# Mutating a minibinder against a Bdellovibrio oxidase family protein

The binder covered two helices and the loop between them on a pyridoxamine 5'-phosphate oxidase family protein from an unclassified Bdellovibrio. This surface offered a hydrophobic strip of methionine, leucine and alanine, bordered by charged side chains.

Target sequence: MKPHHGQIGAMNETEALKLMEENRFAHLACHNRDDIYLVPISYICTDGFIYSHSESGRKIDIMRKNPHVCVQVEKIEDYSHWKSVIAWGDFEELHGYEANEAMRLLLKKVSEESGAPRLSSLGLDMAAQLESAIIYRIKIKKVTGRFESSNPTSVNL

Starting binder: HRDRDGDRDRERDREMKAKLLVIIEFLIDNLAKESGDYAKFGRLKRKAQNGGLSLDELREYLHLLLREMRAQGAPDDIYRKAMRFVRRVSRN

A model of the two together, with the target as the first chain:
Amino acid sequence: MKPHHGQIGAMNETEALKLMEENRFAHLACHNRDDIYLVPISYICTDGFIYSHSESGRKIDIMRKNPHVCVQVEKIEDYSHWKSVIAWGDFEELHGYEANEAMRLLLKKVSEESGAPRLSSLGLDMAAQLESAIIYRIKIKKVTGRFESSNPTSVNL
Amino acid sequence: HRDRDGDRDRERDREMKAKLLVIIEFLIDNLAKESGDYAKFGRLKRKAQNGGLSLDELREYLHLLLREMRAQGAPDDIYRKAMRFVRRVSRN
Repeated sequence: MKPHHGQIGAMNETEALKLMEENRFAHLACHNRDDIYLVPISYICTDGFIYSHSESGRKIDIMRKNPHVCVQVEKIEDYSHWKSVIAWGDFEELHGYEANEAMRLLLKKVSEESGAPRLSSLGLDMAAQLESAIIYRIKIKKVTGRFESSNPTSVNL
Repeated sequence: HRDRDGDRDRERDREMKAKLLVIIEFLIDNLAKESGDYAKFGRLKRKAQNGGLSLDELREYLHLLLREMRAQGAPDDIYRKAMRFVRRVSRN
């Protein structure tokens, strides 16, 4: 019998970063002492940074006290076909020019995903959120990835 | 004569203006370019880039964007969202 056998492997850094760059939603984990916090974020990953925005609150308060965080992204098709990437890095709150450039990245992505040549509801929602948002980035220091996929032609019992 | 609170207020105002300008530029870039009012937005954009717009002028700019959206026939839900946004930033 040769039932379905997943093969679990490691992604190299280039493959892991590519998955980060292709996705827009992740989970961010931060902590300060006993205060552990895990929440979803939307983001843009480019040039070794993860850019995002947030309202004020617990996530931001924690990261201001301890900037060491990790971000997990996954692509799951089924139990035997999935990818998972974890990036570790340092939170940095952006101001001035750097915040403005990050805002442009975030707004550009929304425009591209809407596909419309005209202003969209999603673009207006993003603009409104960014007007009062905390703009931040995470400098990626380490990235790892794992995957499972089928490989029936390579299986030897 | 030195006023640390006035210095922080001026810096906060400059940062707010720069942020609003990024958002305004985004809104303009997503409007149809054939509009009769588009050239006026180009002149205002250049003035802002040269550092000449007050907060009141930026608020007027936002109202011009609302008029342009109406002139271009924006759907009612899009127009209402834009109107809420402009009202909110105009209070600041």

All structures and outcomes came from comparing computed models, and none was measured. The binder had 92 residues, so every residue numbered 100 or above here is the target's.

Initially, binder helix 1 laid V22, I23 and F26 along the strip, while helix 4 met the target between S120 and E131. Each variant was made from the baseline, the best design up to that point.

## V to S at position 22, A to Q at 74, K to L at 81

Binder V22 sat against target N100, M103 and R104, A74 grazed R118, and K81 bonded to S121 and D125. Predicted binding fell sharply. The variant had no reliable placement; losing both nonpolar packing and a salt bridge may have been responsible.

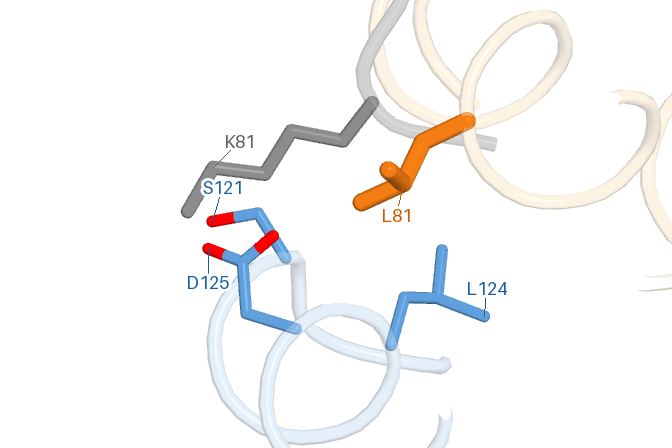
K to L at position 81 near S121, L124 and D125, with the old side chain gray, the new orange and target residues blue. These views use one predicted model apiece and draw its polar contacts as dashes; the description keeps to bonds found in a majority of the models.

## K to R at position 19, I to P at 23, N to F at 30

K19 and I23 both touched target M103 and E131, while N30 hydrogen-bonded to S111 and L119. This variant was expected to bind far less tightly than the baseline. Its docking was uncertain, plausibly because proline, lacking a backbone amide hydrogen, disrupted helix 1.

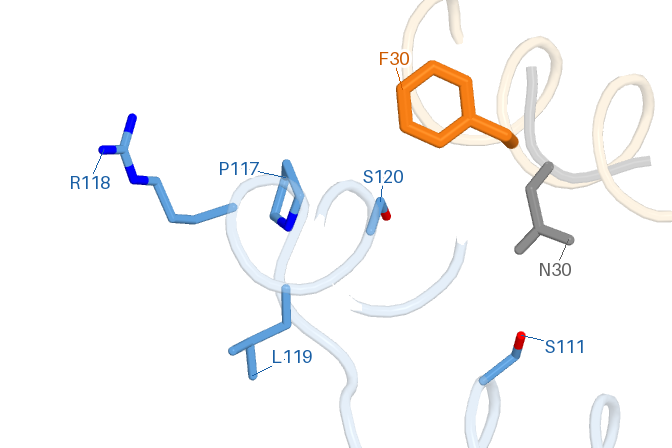
N to F at position 30, near target S111 and L119.

## L to A at position 20, F to Y at 26

L20 had no steady contact, whereas F26 nestled among target L107, L119, G123 and A127. The computed outcome was a decline in binding. No dependable pose emerged, though burying a tyrosine hydroxyl in that nonpolar patch could have been costly.

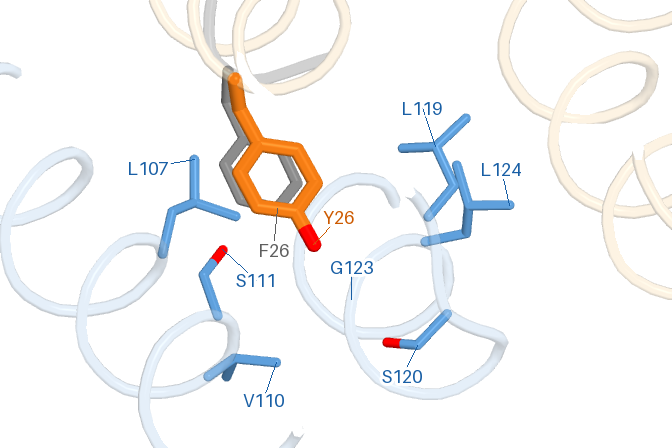
F to Y at position 26, near target L107, L119 and G123.

## K to Q at position 19, Q to F at 72, R to F at 88

K19 lay against target M103 and E131, Q72 brushed R118, and R88 bonded to E131 and the A128 backbone. The mutations appeared to impair modelled binding severely. Placement was unresolved, but removing two positive charges near E131 was a plausible cause.

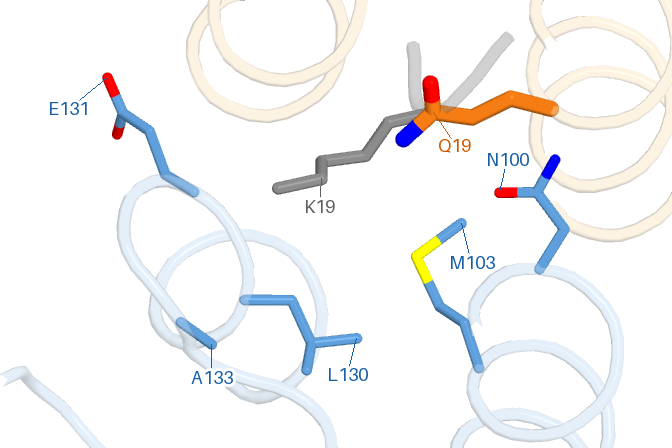
K to Q at position 19, near target M103 and E131.

## V to A at position 22, F to Y at 85

V22 rested on target N100, M103 and R104, and F85 on A128 and E131. In the model, binding moved steeply downward. Without a trustworthy pose, I could only suspect that alanine filled too little space or tyrosine added unwelcome polarity.

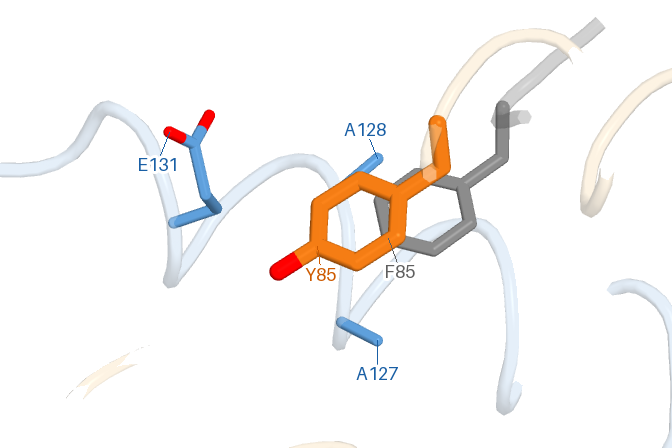
F to Y at position 85, near target A128 and E131.

## A to P at position 18, V to I at 22, I to T at 23

A18 skimmed target N100, while V22 and I23 both met M103. The variant was predicted to bind less tightly than the baseline. Its contacts were uncertain; proline and threonine both suit helices poorly and may have unsettled helix 1.

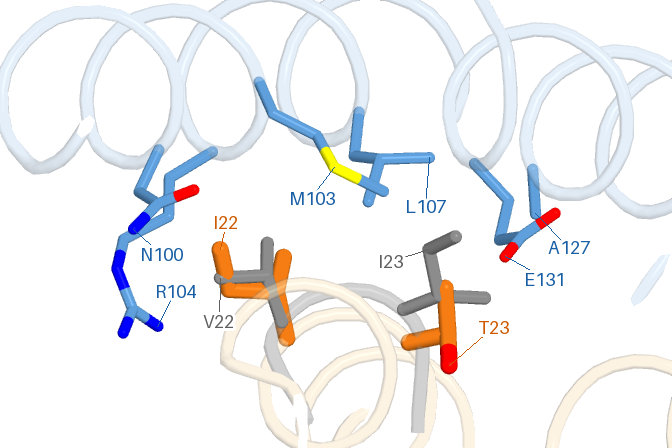
V to I at position 22 and I to T at 23, near target M103, R104 and E131.

## F to Y at position 26, K to Q at 81, F to Y at 85

F26 covered the patch around target L107, K81 paired with D125, and F85 touched A128 and E131. The result was a large predicted decline. No convincing complex formed, perhaps reflecting two added hydroxyls and a lost charge.

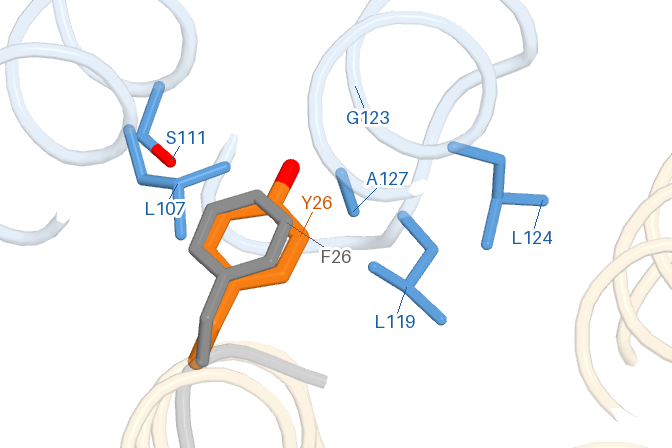
F to Y at position 26, near target L107, L119 and A127.

## F to R at position 85, R to E at 88, V to I at 89

All three original helix 4 residues touched target E131, R88 through a salt bridge. Replacing them appeared to weaken computed binding greatly. The pose was unreliable, but glutamate at 88 could have turned attraction to E131 into repulsion.

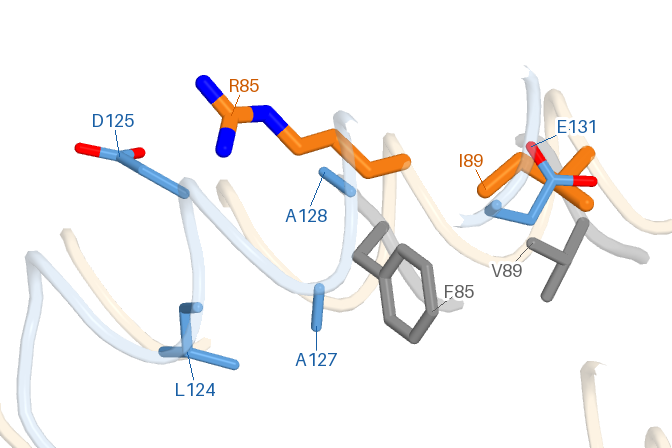
F to R at position 85 and V to I at 89, overlaid on the earlier pose near target A128 and E131.

## K to Q at position 19, L to A at 20

K19 contacted target M103 and E131; L20 had no consistent partner. Modelled binding dropped far below the baseline, with no clear docking position. Both substitutions had featured in earlier losses, but neither had been tested alone.

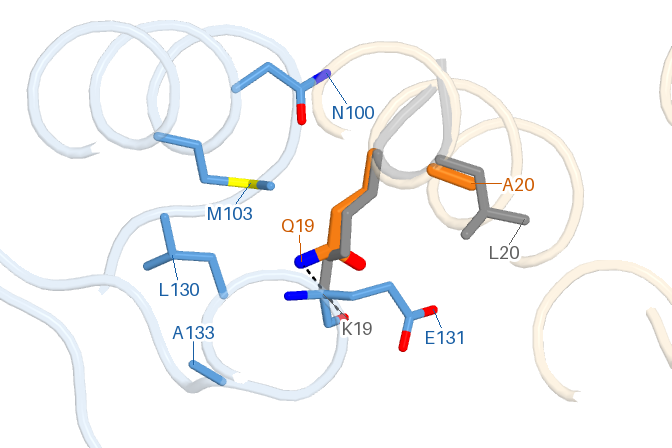
K to Q at position 19 and L to A at 20, near target M103 and E131.

## K to M at position 19, E to Q at 25

K19 lay beside target M103 and E131, and E25 formed a salt bridge with R104. This variant was expected to bind much more weakly. It could not be placed reliably. Both mutations roughly preserved size, suggesting that charge mattered at one or both sites.

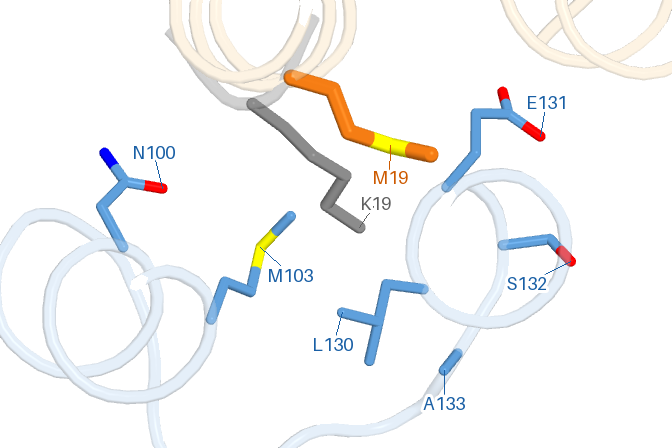
K to M at position 19, overlaid on the earlier pose near target M103 and E131.

## K to R at position 19, K to A at 47

K19 leaned on target M103 and E131, while K47 in helix 2 made no steady contact. The predicted outcome was a large improvement, and both mutations entered the baseline.

R19 kept the M103 contact and hydrogen-bonded to the target backbone at L130, E131 and A133. Arginine's guanidinium can reach several carbonyls at a helix end, which probably explained the gain, since A47 remained uninvolved. Elsewhere, E34 gained packing against R118 and K81 against L124, while N30 lost its backbone bond to L119.

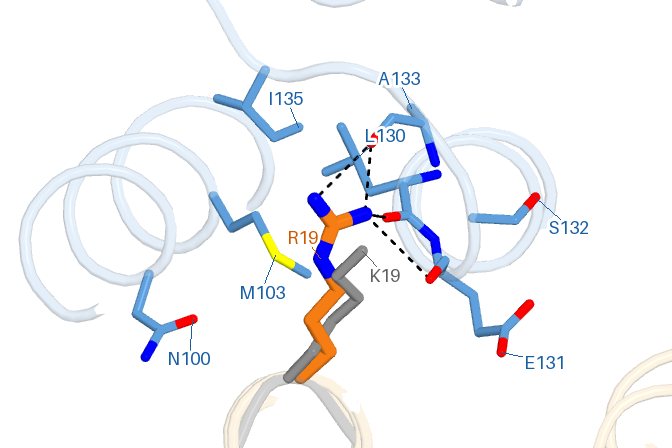
K to R at position 19, near target M103, L130, E131 and A133.

## E to D at position 34, K to I at 81

E34 formed a salt bridge with target R118, and K81 bonded to D125 and S121. The pair appeared to impair predicted binding badly. The shorter D34 lost steady contact, and I81 kept only packing against S121 and L124. The missing polar bonds were the likely cost.

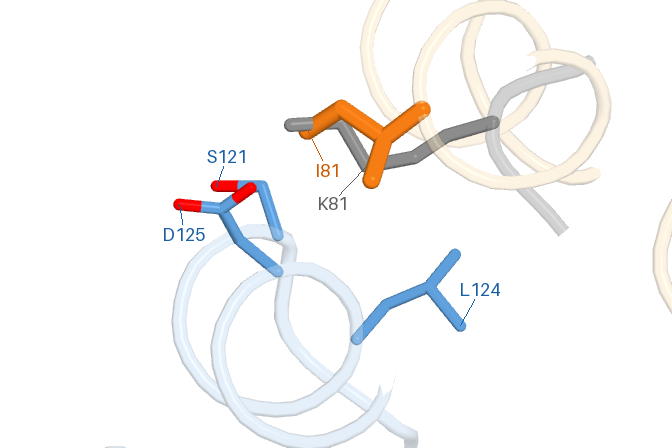
K to I at position 81, near target S121, L124 and D125.

## Y to A at position 61, Q to G at 72, A to S at 74

Y61 in helix 3 and Q72 in the following loop lacked steady contacts, and A74 just reached target R118. Modelled binding rose sharply, and all three mutations were carried forward.

Of the new residues, only G72 even grazed the target, at R118, but the pose shifted. L20 gained E131 and I23 gained A127 and L130, while F26 left G123 and I78 left S120 and S121. Helix 3 now ran along the target from L124 to E131. A smaller residue at 61 or a more flexible loop may have allowed this; the mutated residues' own contacts did not explain it.

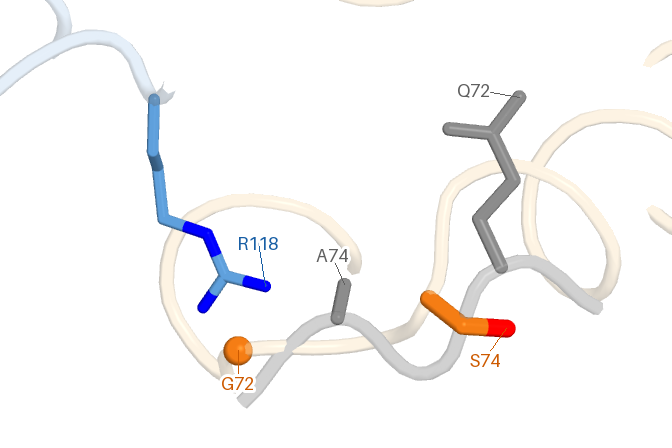
Q to G at position 72 and A to S at 74 near target R118, with the old binder overlaid on the new pose.

## R to I at position 19, R to L at 70, G to S at 72

R19 bonded to the target backbone, R70 touched L124 and paired with D125, and G72 brushed R118. The variant was predicted to bind far less tightly. I19 retained only M103, L70 touched S121 and L124 without the salt bridge, and S72 still brushed R118. I suspected chiefly the lost backbone bonds, which an isoleucine side chain cannot make.

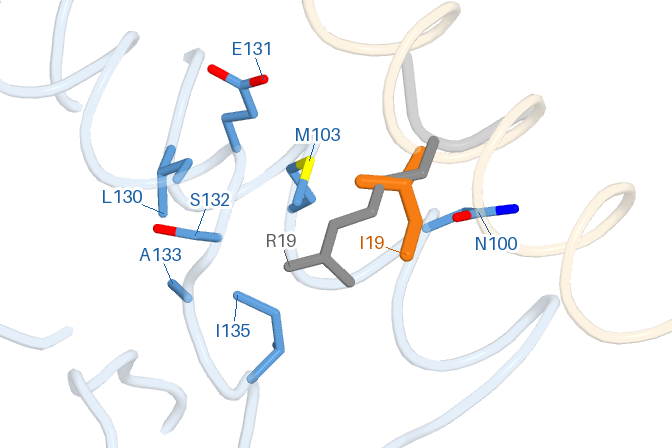
R to I at position 19, near target M103, L130, E131 and A133.

## E to A at position 15, L to P at 20, H to K at 63

E15 skimmed target N100, while L20 and H63 touched E131, the histidine with a hydrogen bond. The computed result was a decline. P20 still met E131, but A15 and K63 had no steady partners. The lost bond or proline strain in helix 1 could have accounted for it.

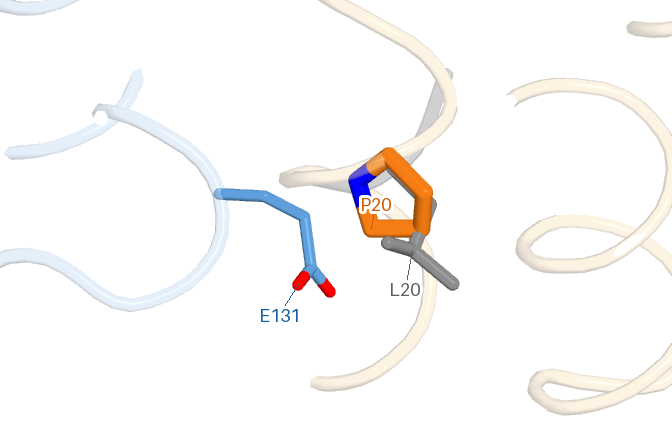
L to P at position 20, near target E131.

## L to I at position 66, R to S at 70

L66 rested on target A128, and R70 engaged L124 and D125. These mutations appeared to leave predicted binding about the same and were not kept. I66 preserved the A128 contact while S70 scarcely reached L124, suggesting that the D125 salt bridge was dispensable.

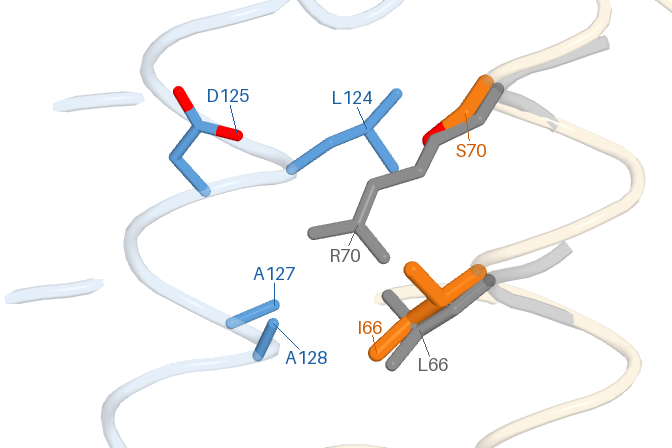
L to I at position 66 and R to S at 70, near target L124, D125 and A128.

## N to Y at position 30, K to T at 33, L to T at 66

N30 bonded to target S111 and touched L119, K33 grazed S111, A116 and P117, and L66 covered A128. Modelled binding moved downward. Y30 gained hydrogen bonds to S114 and the A116 backbone, but T33 lost contact, T66 only brushed L124, and binder L62 and H63 left E131. Loosening helix 3 may have outweighed the new bonds.

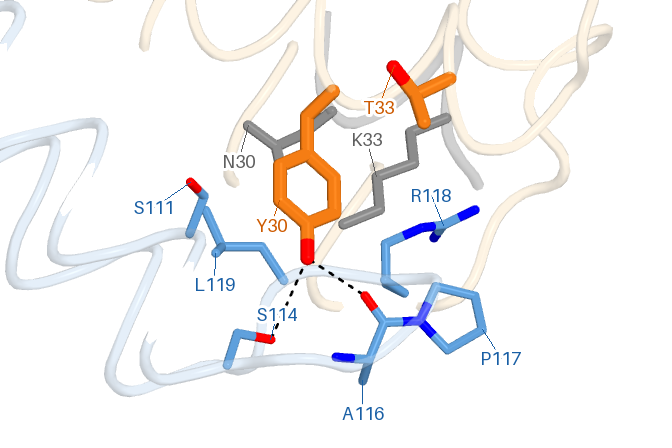
N to Y at position 30 and K to T at 33, near target S111, S114 and A116.

## M to L at position 16, R to V at 70

M16 lightly touched target E131, and R70 met L124 and D125. The variant was expected to bind about as well as the baseline, which was retained. L16 made no steady contact and V70 kept only L124, again suggesting that this salt bridge added little.

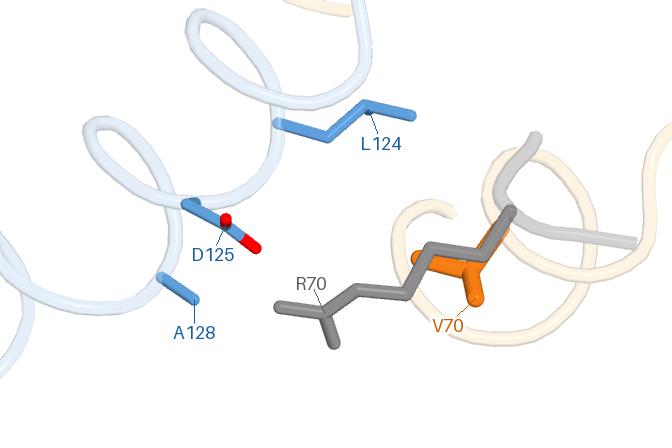
R to V at position 70, near target L124, D125 and A128.

## The final design and what the target favored

The best design carried K to R at position 19, K to A at 47, Y to A at 61, Q to G at 72 and A to S at 74. Its interface was confidently modelled, and its predicted binding far exceeded that of the starting binder.

Final binder: HRDRDGDRDRERDREMKARLLVIIEFLIDNLAKESGDYAKFGRLKRAAQNGGLSLDELREALHLLLREMRAGGSPDDIYRKAMRFVRRVSRN

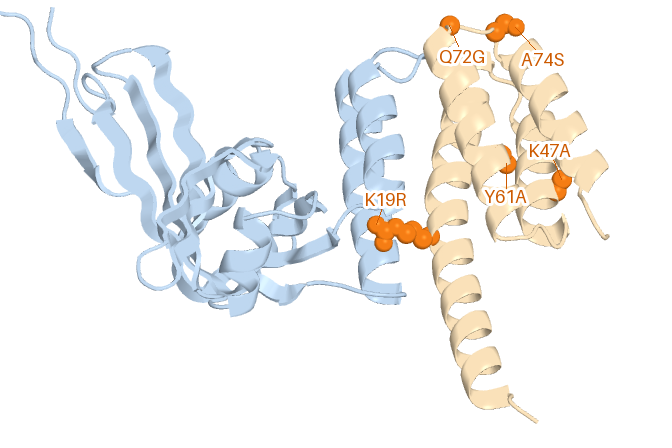
The final complex, with the target pale blue, the binder pale orange and the mutated side chains as orange spheres.

The predictions favored arginine at binder position 19, bonding to the target backbone at L130, E131 and A133. Along helix 1 they favored nonpolar V22, I23 and F26 over the strip formed by target M103, L107, L119 and A127. Polar partners lined its edges: E25 for R104, N30 for S111 and E34 for R118. On helix 3, the best model placed R59, L62 and H63 around target E131, M69 on L124, and an aliphatic residue at 66 on A128, while position 70 tolerated serine or valine. That pose arrived with A61, G72 and S74 together.

The predictions disfavored variants with proline in helix 1, hydroxyls replacing nonpolar contacts, a neutral residue at 19, or a neutralized or shortened acid at 25 or 34. Because every variant combined mutations, these preferences for single positions remained inferences.